Recognition of a bacterial lactamase by a minibinder

The surface of the bacterial lactamase covered by this binder was made largely of β-strands and their connecting loops. It offered exposed backbone groups for hydrogen bonding, along with a mixture of acidic, aromatic and aliphatic side chains. All structures and binding outcomes here were predictions drawn from modelled interfaces, and none was measured.

Target sequence: MIITYHKESFIRVQQGDLVVAFSPISREIDPKTTRFGADLCLTALNAPSFNGCETVTFGNKKPFVIDSPGEYEVDGIFIYGLASEGFEGKINTIFATEIDGVRLCHLGGLANPDLDPKTIEDIGGVDVLFVPIAGGPVLLPKDAAKLAASLEPKLIIPVMFENGAGQEALKTFAKEIGGEIGEQVDKLTLKRKDLEGKEGDLVIIKAT

Starting minibinder, 79 residues: MKYEFELQLLKGRSLTVILDDDPVVGEEYTVKDNFGEEVTVVIADIKTKKSKDKLNIYVVFKFKYDGQEYETQYRLVKQ

Here is the predicted structure of the unmutated complex.
């Protein structure tokens, strides 16, 4: 699979012809955000920095939109949406899904690090974790690091770090998880096999 | 035929909605959360989606809880 980061919480996952968008940015607030066609649009919460599924309605693709907690199956893909406390006091949906044998969990715009034990159980095992670290309206970098460690992912991909304060948040986050800010990548190309021996490895994808 | 849904709320709360018959758009259910707070839930929509070689049915629930509006979707599974 190929994973790219598009600012804020916006993540694109491609597996073959399948394209999944997590929390695309509305072009009303960022007219320069990258457009592409997606099959699935998973929006963590109802704010313009998370709910821009029109950004991924492009070409011959019109995404199936998932914008709330629940249990979904789309084209053989199971998606669990888990309710949590989010940005601006909104309901945040944590998405857990498996694509090509890789378990993805996107924390969205999570603002409270204290997840209910049932929510943690329902997330299950995590291979790749997308975690907001910007602080203020979302998780503080130290709280994000503790939560990320508790979920025991193989890979940790921070989001919401590209603005002015985000680089300091990234340094704090990396220190708290015991990782290093290495070379930031333009994309992550990943197969199930590449996860062998990974335990909480920090991967920083540059926003495009 | 009976269907059971557990609708997720914040702070470890949930609503159990039991349908004695097939879901119908506009039907209302007054239920209690797992802490005894009463909530009225409405079936707002019924959506279908083809998945592989089968058709999945999703029930859309609408309700207000603790000052927030919810519109959540759950797969219809026969008991």
């Amino acid at each position: 699979m190929i994973i790219t980061y598009h600012k804020e919480s916006f993540i694109r996952v491609q597996q073959g012809d399948l394209v999944v968008a997590f929390s695309p940015i509305s072009r009303e607030i960022d007219p320069k955000t990258t457009r592409f066609g997606a099959d699935l649009c998973l929006t963590a919460l109802n704010a313009p920095s998370f709910n821009g599924c029109e950004t991924v309605t492009f070409g011959n693709k019109k995404p199936f939109v998932i914008d709330s907690p629940g249990e979904y199956e789309v084209d053989g893909i199971f998606i669990y949406g888990l309710a949590s406390e989010g940005f601006e006091g909104k309901i945040n949906t944590i998405f857990a899904t498996e694509i090509d044998g890789v378990r993805l969990c996107h924390l969205g715009g999570l603002a409270n690090p204290d997840l209910d034990p049932k929510t943690i159980e329902d997330i299950g095992g995590v291979d790749v974790l997308f975690v907001p670290i910007a602080g203020g309206p979302v998780l503080l970098p130290k709280d994000a690091a503790k939560l990320a460690a508790s979920l025991e992912p193989k890979l940790i991909i921070p989001v919401m770090f590209e603005n002015g304060a985000g680089q300091e948040a990234l340094k704090t986050f990396a220190k708290e998880i015991g990782g290093e800010i290495g070379e930031q990548v333009d994309k992550l190309t990943l197969k199930r096999k590449d996860l062998e021996g990974k335990e909480g490895d920090l991967v920083i994808i540059k926003a495009t | 035929m009976k269907y059971e849904f557990e609708l997720q709320l914040l702070k470890g709360r949930s609503l159990t909605v039991i349908l004695d018959d097939d879901p119908v758009v506009g039907e209302e259910y007054t239920v209690k959360d797992n802490f005894g707070e009463e909530v009225t839930v409405v079936i707002a929509d019924i959506k279908t989606k083809k998945s592989k070689d089968k058709l999945n049915i999703y029930v859309v629930f609408k309700f207000k809880y603790d000052g927030q509006e919810y519109e959540t979707q759950y797969r219809l599974v026969k008991q």

Initially, the binder's sixth strand ran along target residues S68 to Y72. Binder S51, K54, N56 and Y58, on the fourth and fifth strands, surrounded target E73, while binder L10, on the first strand, rested against target A83, S84, E85 and I91. Each mutant was made from and compared with the reference, meaning the best design up to that point.

Following G12→N in a loop and Q73→F in the sixth strand, the binder was predicted to bind more weakly. Binder G12 had grazed target D116, and Q73 had lain against target Y72. The mutant could not be placed reliably on the target, so no new contacts could explain the loss. Either the glycine's flexibility or the glutamine's polar side chain may have mattered, and both were retained.

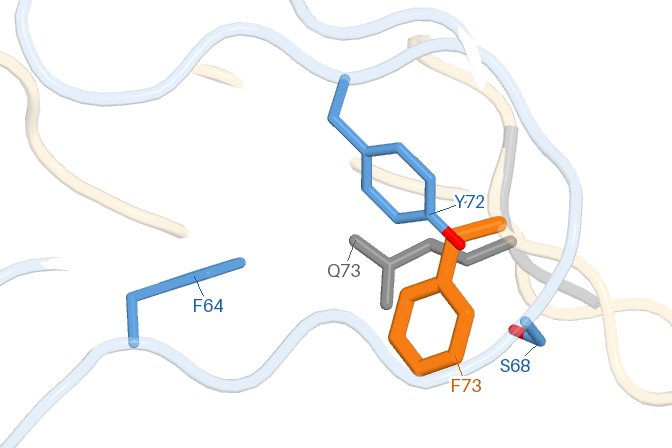
Binder Q73→F near target F64, S68 and Y72, with the old side chain in gray, the new one in orange and target residues in blue. These views use one predicted model apiece and draw its polar contacts as dashes; the text goes by what most predictions agree on, which may be fewer bonds.

In the computational screen, K11→S in a loop, with E71→Q and T72→Y in the sixth strand, was predicted to strengthen binding greatly. Binder T72 had touched target P69, whereas the tyrosine covered both S68 and P69, plausibly because an aromatic face stacks well on proline. Binder Q71 kept the backbone hydrogen bond to target S68 while removing a negative charge near an acidic surface, and S11, like the lysine, only brushed target E85. Elsewhere, binder Q73 gained a hydrogen bond to the backbone of target E71, and binder Q8 lost its bonds to target G81 and A83. The credit could not be divided, and all three substitutions entered the reference.

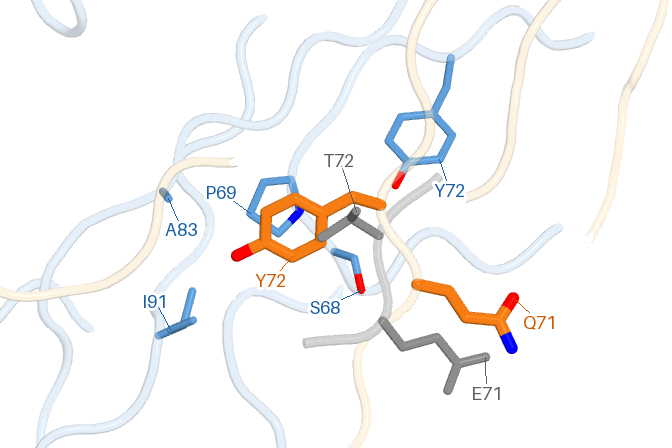
Binder T72→Y and E71→Q with target S68, P69, Y72, A83 and I91.

The sequence containing Y72→K and Q73→Y was modelled as binding far more loosely, and it was set aside. In the reference, binder Y72 covered target S68 and P69, while Q73 hydrogen-bonded to the backbone of target E71 and leaned on target Y72. No dependable complex emerged for the mutant. Removing one ring and adding another next door may have spoiled the fit of the sixth strand.

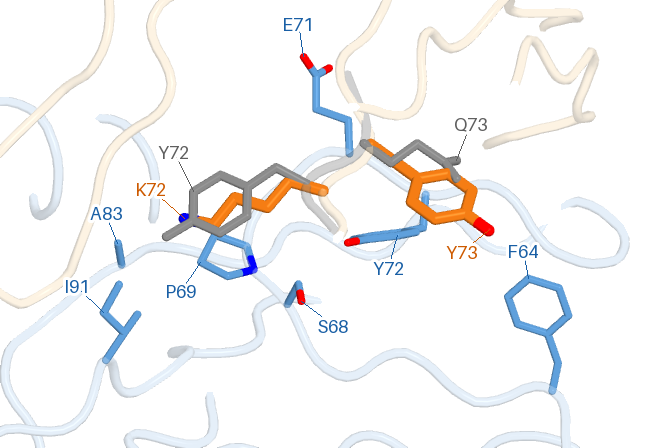
Binder Q73→Y and Y72→K, laid onto the earlier design's pose, near target residues including S68, P69, E71 and Y72.

The predicted outcome of N56→Q in the fifth strand and Q68→Y in the sixth was a large loss of binding. Binder N56 had hydrogen-bonded to target E73, but the glutamine, one methylene longer, only skimmed E73 and V74. Binder Y68 gained packing against target I91, and the whole binder shifted. The bond to E73 may have required the shorter amide, although the tyrosine could also have driven the movement. The reference stood.

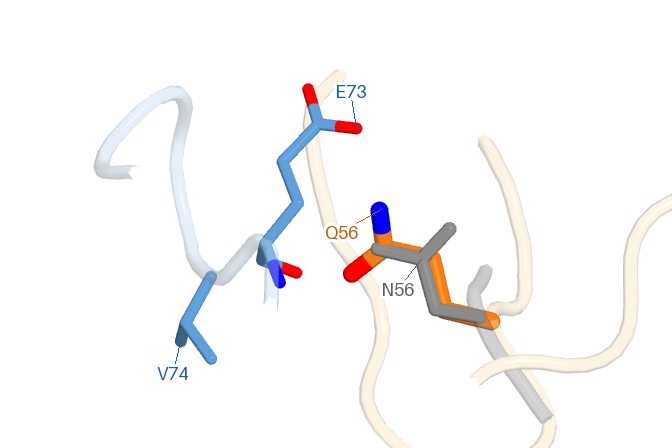
Binder N56→Q beside target E73 and V74, with the old binder laid onto the new pose.

Following E37→N in the fourth strand and Y70→F in the sixth, the binder was expected to bind much more weakly. Binder E37 had made no lasting contact with the target, while Y70 had rested on target I91. The mutant's position was uncertain, and the old contacts did not explain so large a loss, since phenylalanine preserves the ring. Neither substitution was kept.

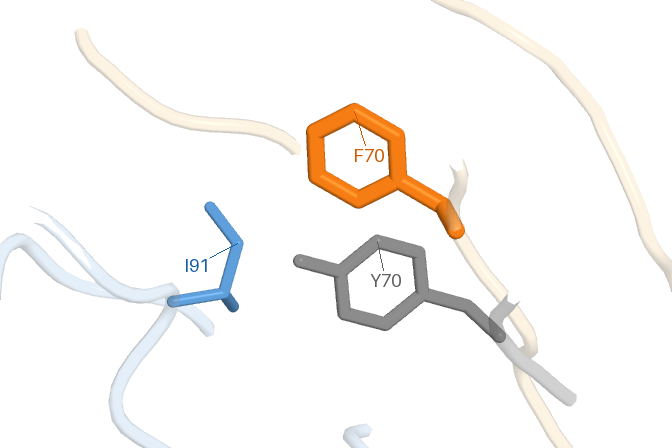
Binder Y70→F beside target I91.

The pair L10→I and Y58→K was predicted to weaken binding greatly and was not carried forward. Binder L10 had contacted target E85, K90 and I91, while Y58 had lain across target E71 and E73 and hydrogen-bonded to the latter. The mutant yielded no trustworthy arrangement. Lysine can complement glutamate in charge but lacks tyrosine's flat packing surface, a possible cause that this mutant alone could not separate from the change at position 10.

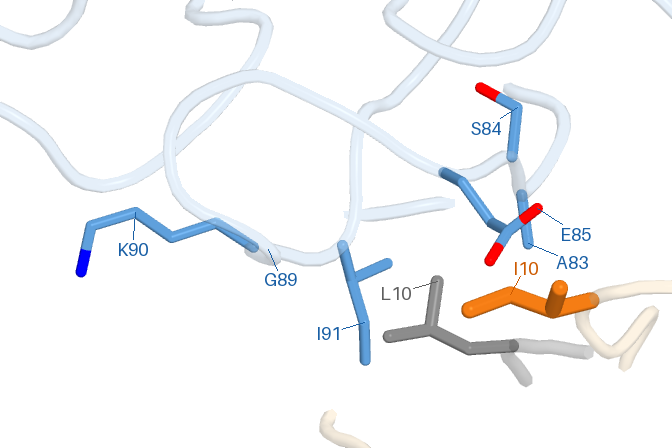
Binder L10→I among target A83, S84, E85, G89, K90 and I91.

The sequence containing E6→W in the first strand and Y58→W in the fifth was computed to bind far more loosely. Binder E6 had scarcely reached target K118, whereas Y58 was closely engaged with target E71 and E73. Tryptophan kept position 58 aromatic but added bulk and removed the hydroxyl. With no reliable model of the complex, a poor fit there remained an inference. The reference was unchanged.

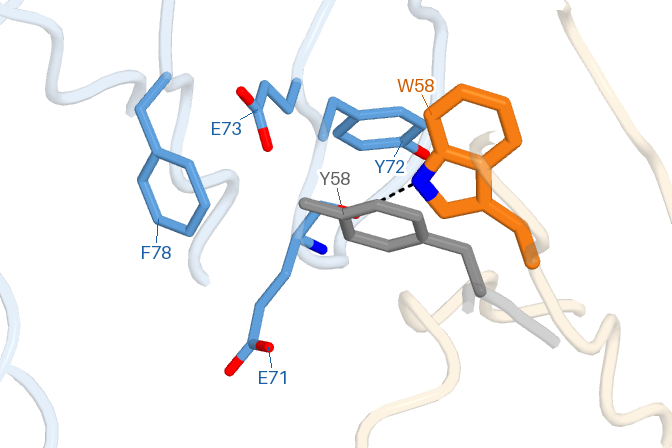
Binder Y58→W with target E71, Y72, E73 and F78.

For S51→G and Y58→R, the predicted outcome was a large loss, and the mutant was discarded. Both original side chains had hydrogen-bonded to target E73, and their replacements could not be located with confidence. Glycine has no hydroxyl and tends to destabilize strands. Arginine could in principle pair with glutamate, but added positive charge apparently did not compensate for what was removed.

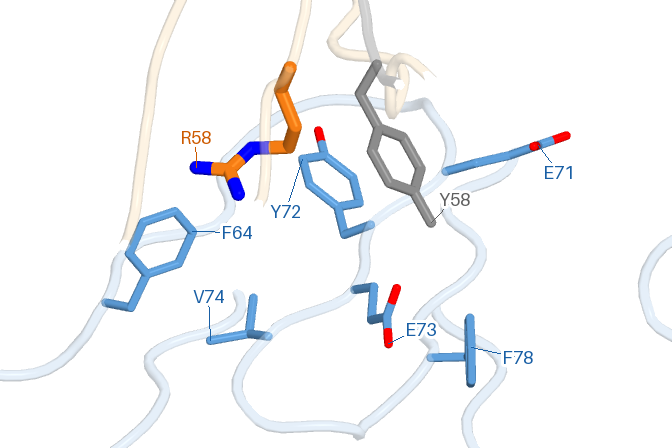
Binder Y58→R with target F64, E71, Y72, E73, V74 and F78.

Following D53→K in a loop, with Q71→P and Y74→R in the sixth strand, predicted binding was much weaker. Binder D53 had no regular partner on the target, but the backbone of Q71 had bonded to target S68, and Y74 had covered target G70. No convincing bound structure was found. Proline lacks an amide hydrogen and distorts strands, making it a likely culprit, though losing the ring over the glycine may also have counted. None of the three was retained.

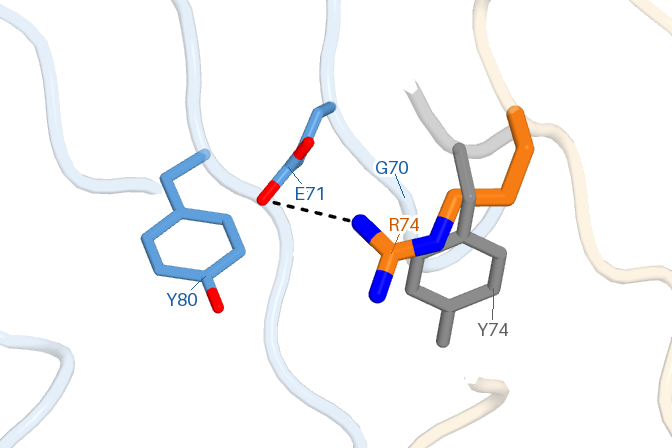
Binder Y74→R near target G70, E71 and Y80.

In the screen, K49→V in the fourth strand and the reversion Q71→E were predicted to weaken binding. Binder K49 had lain against target E73, whereas the valine met target F64, and the restored glutamate lost the backbone hydrogen bond to target S68. The binder shifted, its L10 leaving target K90 and I91 for A83 and S84. Renewed negative charge may have been unfavorable, but its effect was not isolated. The reference stayed.

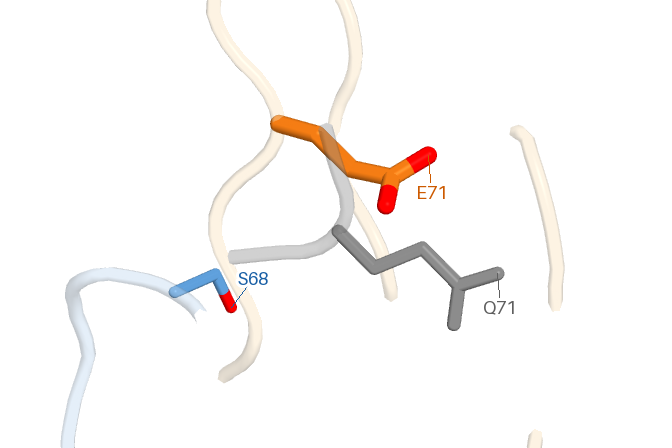
Binder Q71→E beside target S68.

The sequence containing L10→I and K49→M was predicted to bind more tightly and became the reference. Binder I10 sat against target A83, S84 and E85, where leucine had met E85, K90 and I91, and position 49 exchanged target E73 for the hydrophobic F64. As the binder moved, its S51 and K52 gained hydrogen bonds to target D75 and its Q8 reached target K118, while its Y58 lost contacts with target E71 and E73. The gain may have reflected this new seating as a whole.

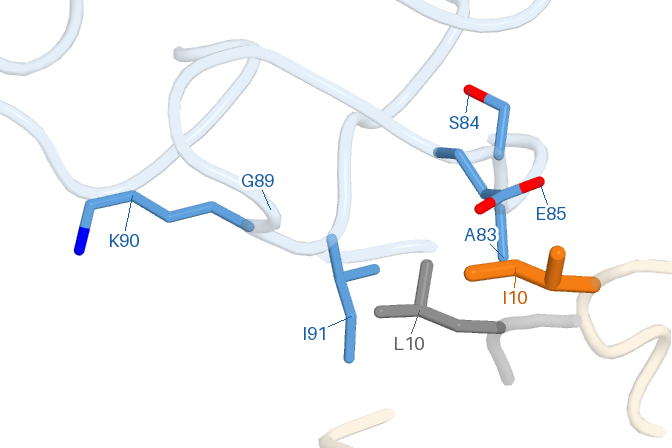
Binder L10→I with target A83, S84, E85, G89, K90 and I91.

The computed outcome of the reversions S11→K and M49→K was an improvement, and both were adopted. Binder K11 grazed target E85, where serine had made no steady contact, and K49 gave up methionine's packing on target F64. These contacts did not explain the gain, although positive charge may have suited the acidic surface. The new reference differed by L10→I alone from the design that first acquired binder Y72, which isolated the isoleucine as beneficial. It also differed only at position 58 from the earlier mutant carrying Y58→K, which implicated that lysine in the large loss.

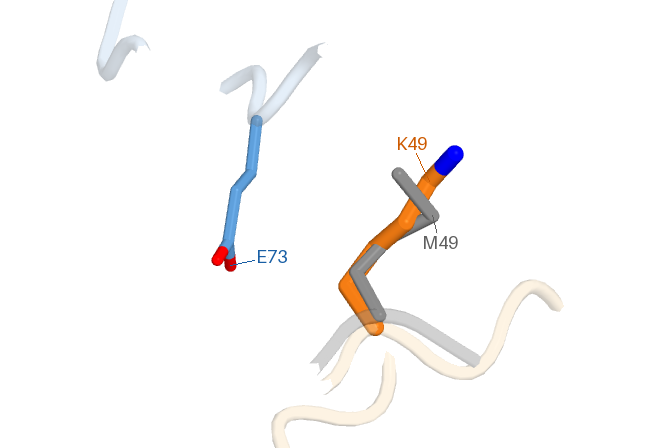
Binder M49→K near target E73, with the old binder laid onto the new pose.

Following Q68→H and Y74→F, both in the sixth strand, the binder was predicted to bind more strongly. Binder Q68 had lacked a stable contact, whereas the histidine ring settled against target I91. Binder F74 covered target G70 and E71 just as tyrosine had, suggesting that the hydroxyl was dispensable. The added packing was a plausible source of the gain, but the substitutions were tested only together, and both passed into the reference.

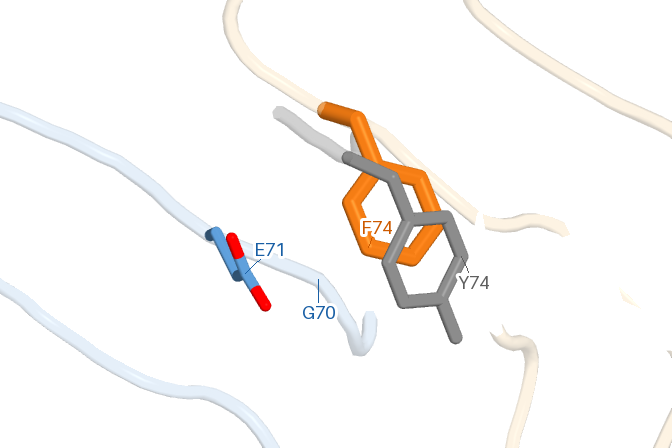
Binder Y74→F over target G70 and E71.

The combination of K49→S and Y70→F was predicted to weaken binding and was dropped. Binder K49 touched target F64 in this reference, as did the serine, and either ring at position 70 met target I91. Binder H68 gained a hydrogen bond to the backbone of target G89, but I10 lost touch with target I91. Both mutants carrying Y70→F had thus fared poorly, hinting at a role for this hydroxyl that the contacts did not reveal.

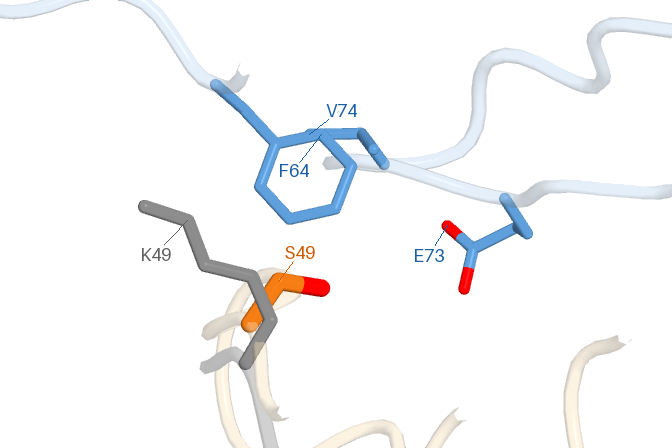
Binder K49→S near target F64, E73 and V74.

The sequence containing L9→D and I10→L, both in the first strand, was modelled as binding far more loosely. Binder L9 had brushed target D116, whereas aspartate made no steady contact, and L10 kept target A83, S84 and E85 but missed I91. Binder S51 and K52 lost their hydrogen bonds to target E73 and D75, respectively, and new contacts, including a salt bridge from binder R75 to target E73, did not make up the difference. Besides the cost of losing isoleucine, aspartate may have destabilized the strand or repelled target D116. The reference was kept.

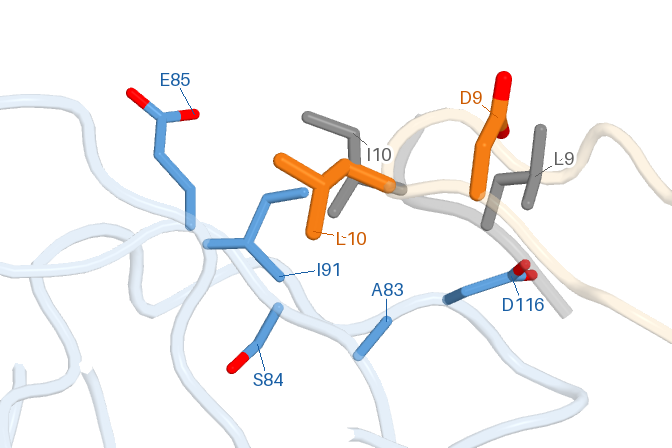
Binder I10→L and L9→D with target A83, S84, E85, I91 and D116.

The predicted outcome of I10→H and the sixth-strand substitution R75→N was a large loss, and neither was adopted. Isoleucine had spanned target A83, S84, E85 and I91, but histidine made only glancing contact with I91, suggesting that a polar ring fitted this patch poorly. Binder N75 preserved the backbone pairing with target E71 but lost arginine's packing against target E73. Hydrogen bonds from binder G12, S51 and K52 to target D116, E73 and D75, respectively, also disappeared, although S51 gained one to D75.

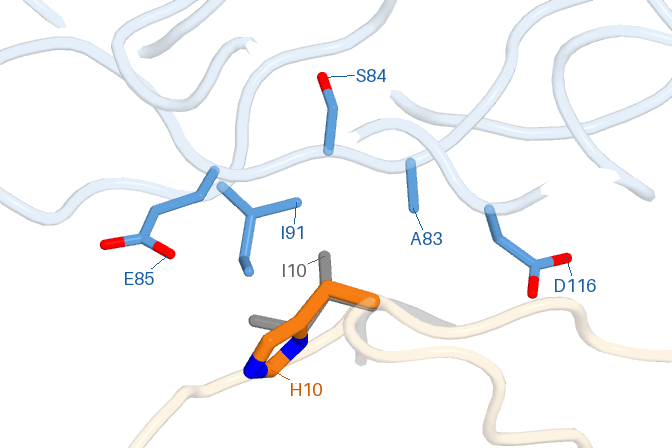
Binder I10→H with target A83, S84, E85, I91 and D116.

The best design overall was therefore the reference established by Q68→H and Y74→F, which also carried L10→I, E71→Q and T72→Y. It was predicted to bind far better than the starting design, and its interface was modelled with confidence.

Final sequence: MKYEFELQLIKGRSLTVILDDDPVVGEEYTVKDNFGEEVTVVIADIKTKKSKDKLNIYVVFKFKYDGHEYQYQFRLVKQ

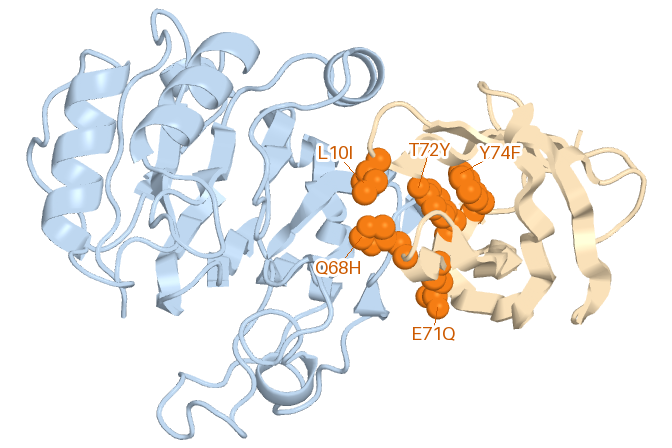
The whole final complex, with the target in pale blue, the binder in pale orange and side chains that differ from the start as orange spheres.

Against this target, the predictions favored a binder whose sixth strand paired backbone to backbone, through Q73 and R75, with target P69 and E71. Along that strand, the preferred design had a neutral glutamine at position 71, aromatic rings at 72 and 74 over target P69 and G70, and histidine at 68 and tyrosine at 70 against target I91. The best isolated preferences were for β-branched isoleucine over leucine at binder position 10, and for tyrosine over lysine at 58, where the ring finally lay against target F64 and Y72. Target E73 was best met by the short polar side chains of binder S51 and N56 and a salt bridge from K54, with the backbone of binder K52 bonded to target D75.

The predictions disfavored every mutant that replaced binder Y58 or removed the hydroxyl of Y70. They also went against aromatic residues at binder position 73, a longer amide at 56, histidine at 10, basic residues in place of the rings at 72 and 74, and the introduction of aspartate at 9, glycine at 51 or proline at 71 into the strands. Most of these substitutions were tested alongside others, so the evidence against any one of them was less firm than the evidence against the combination.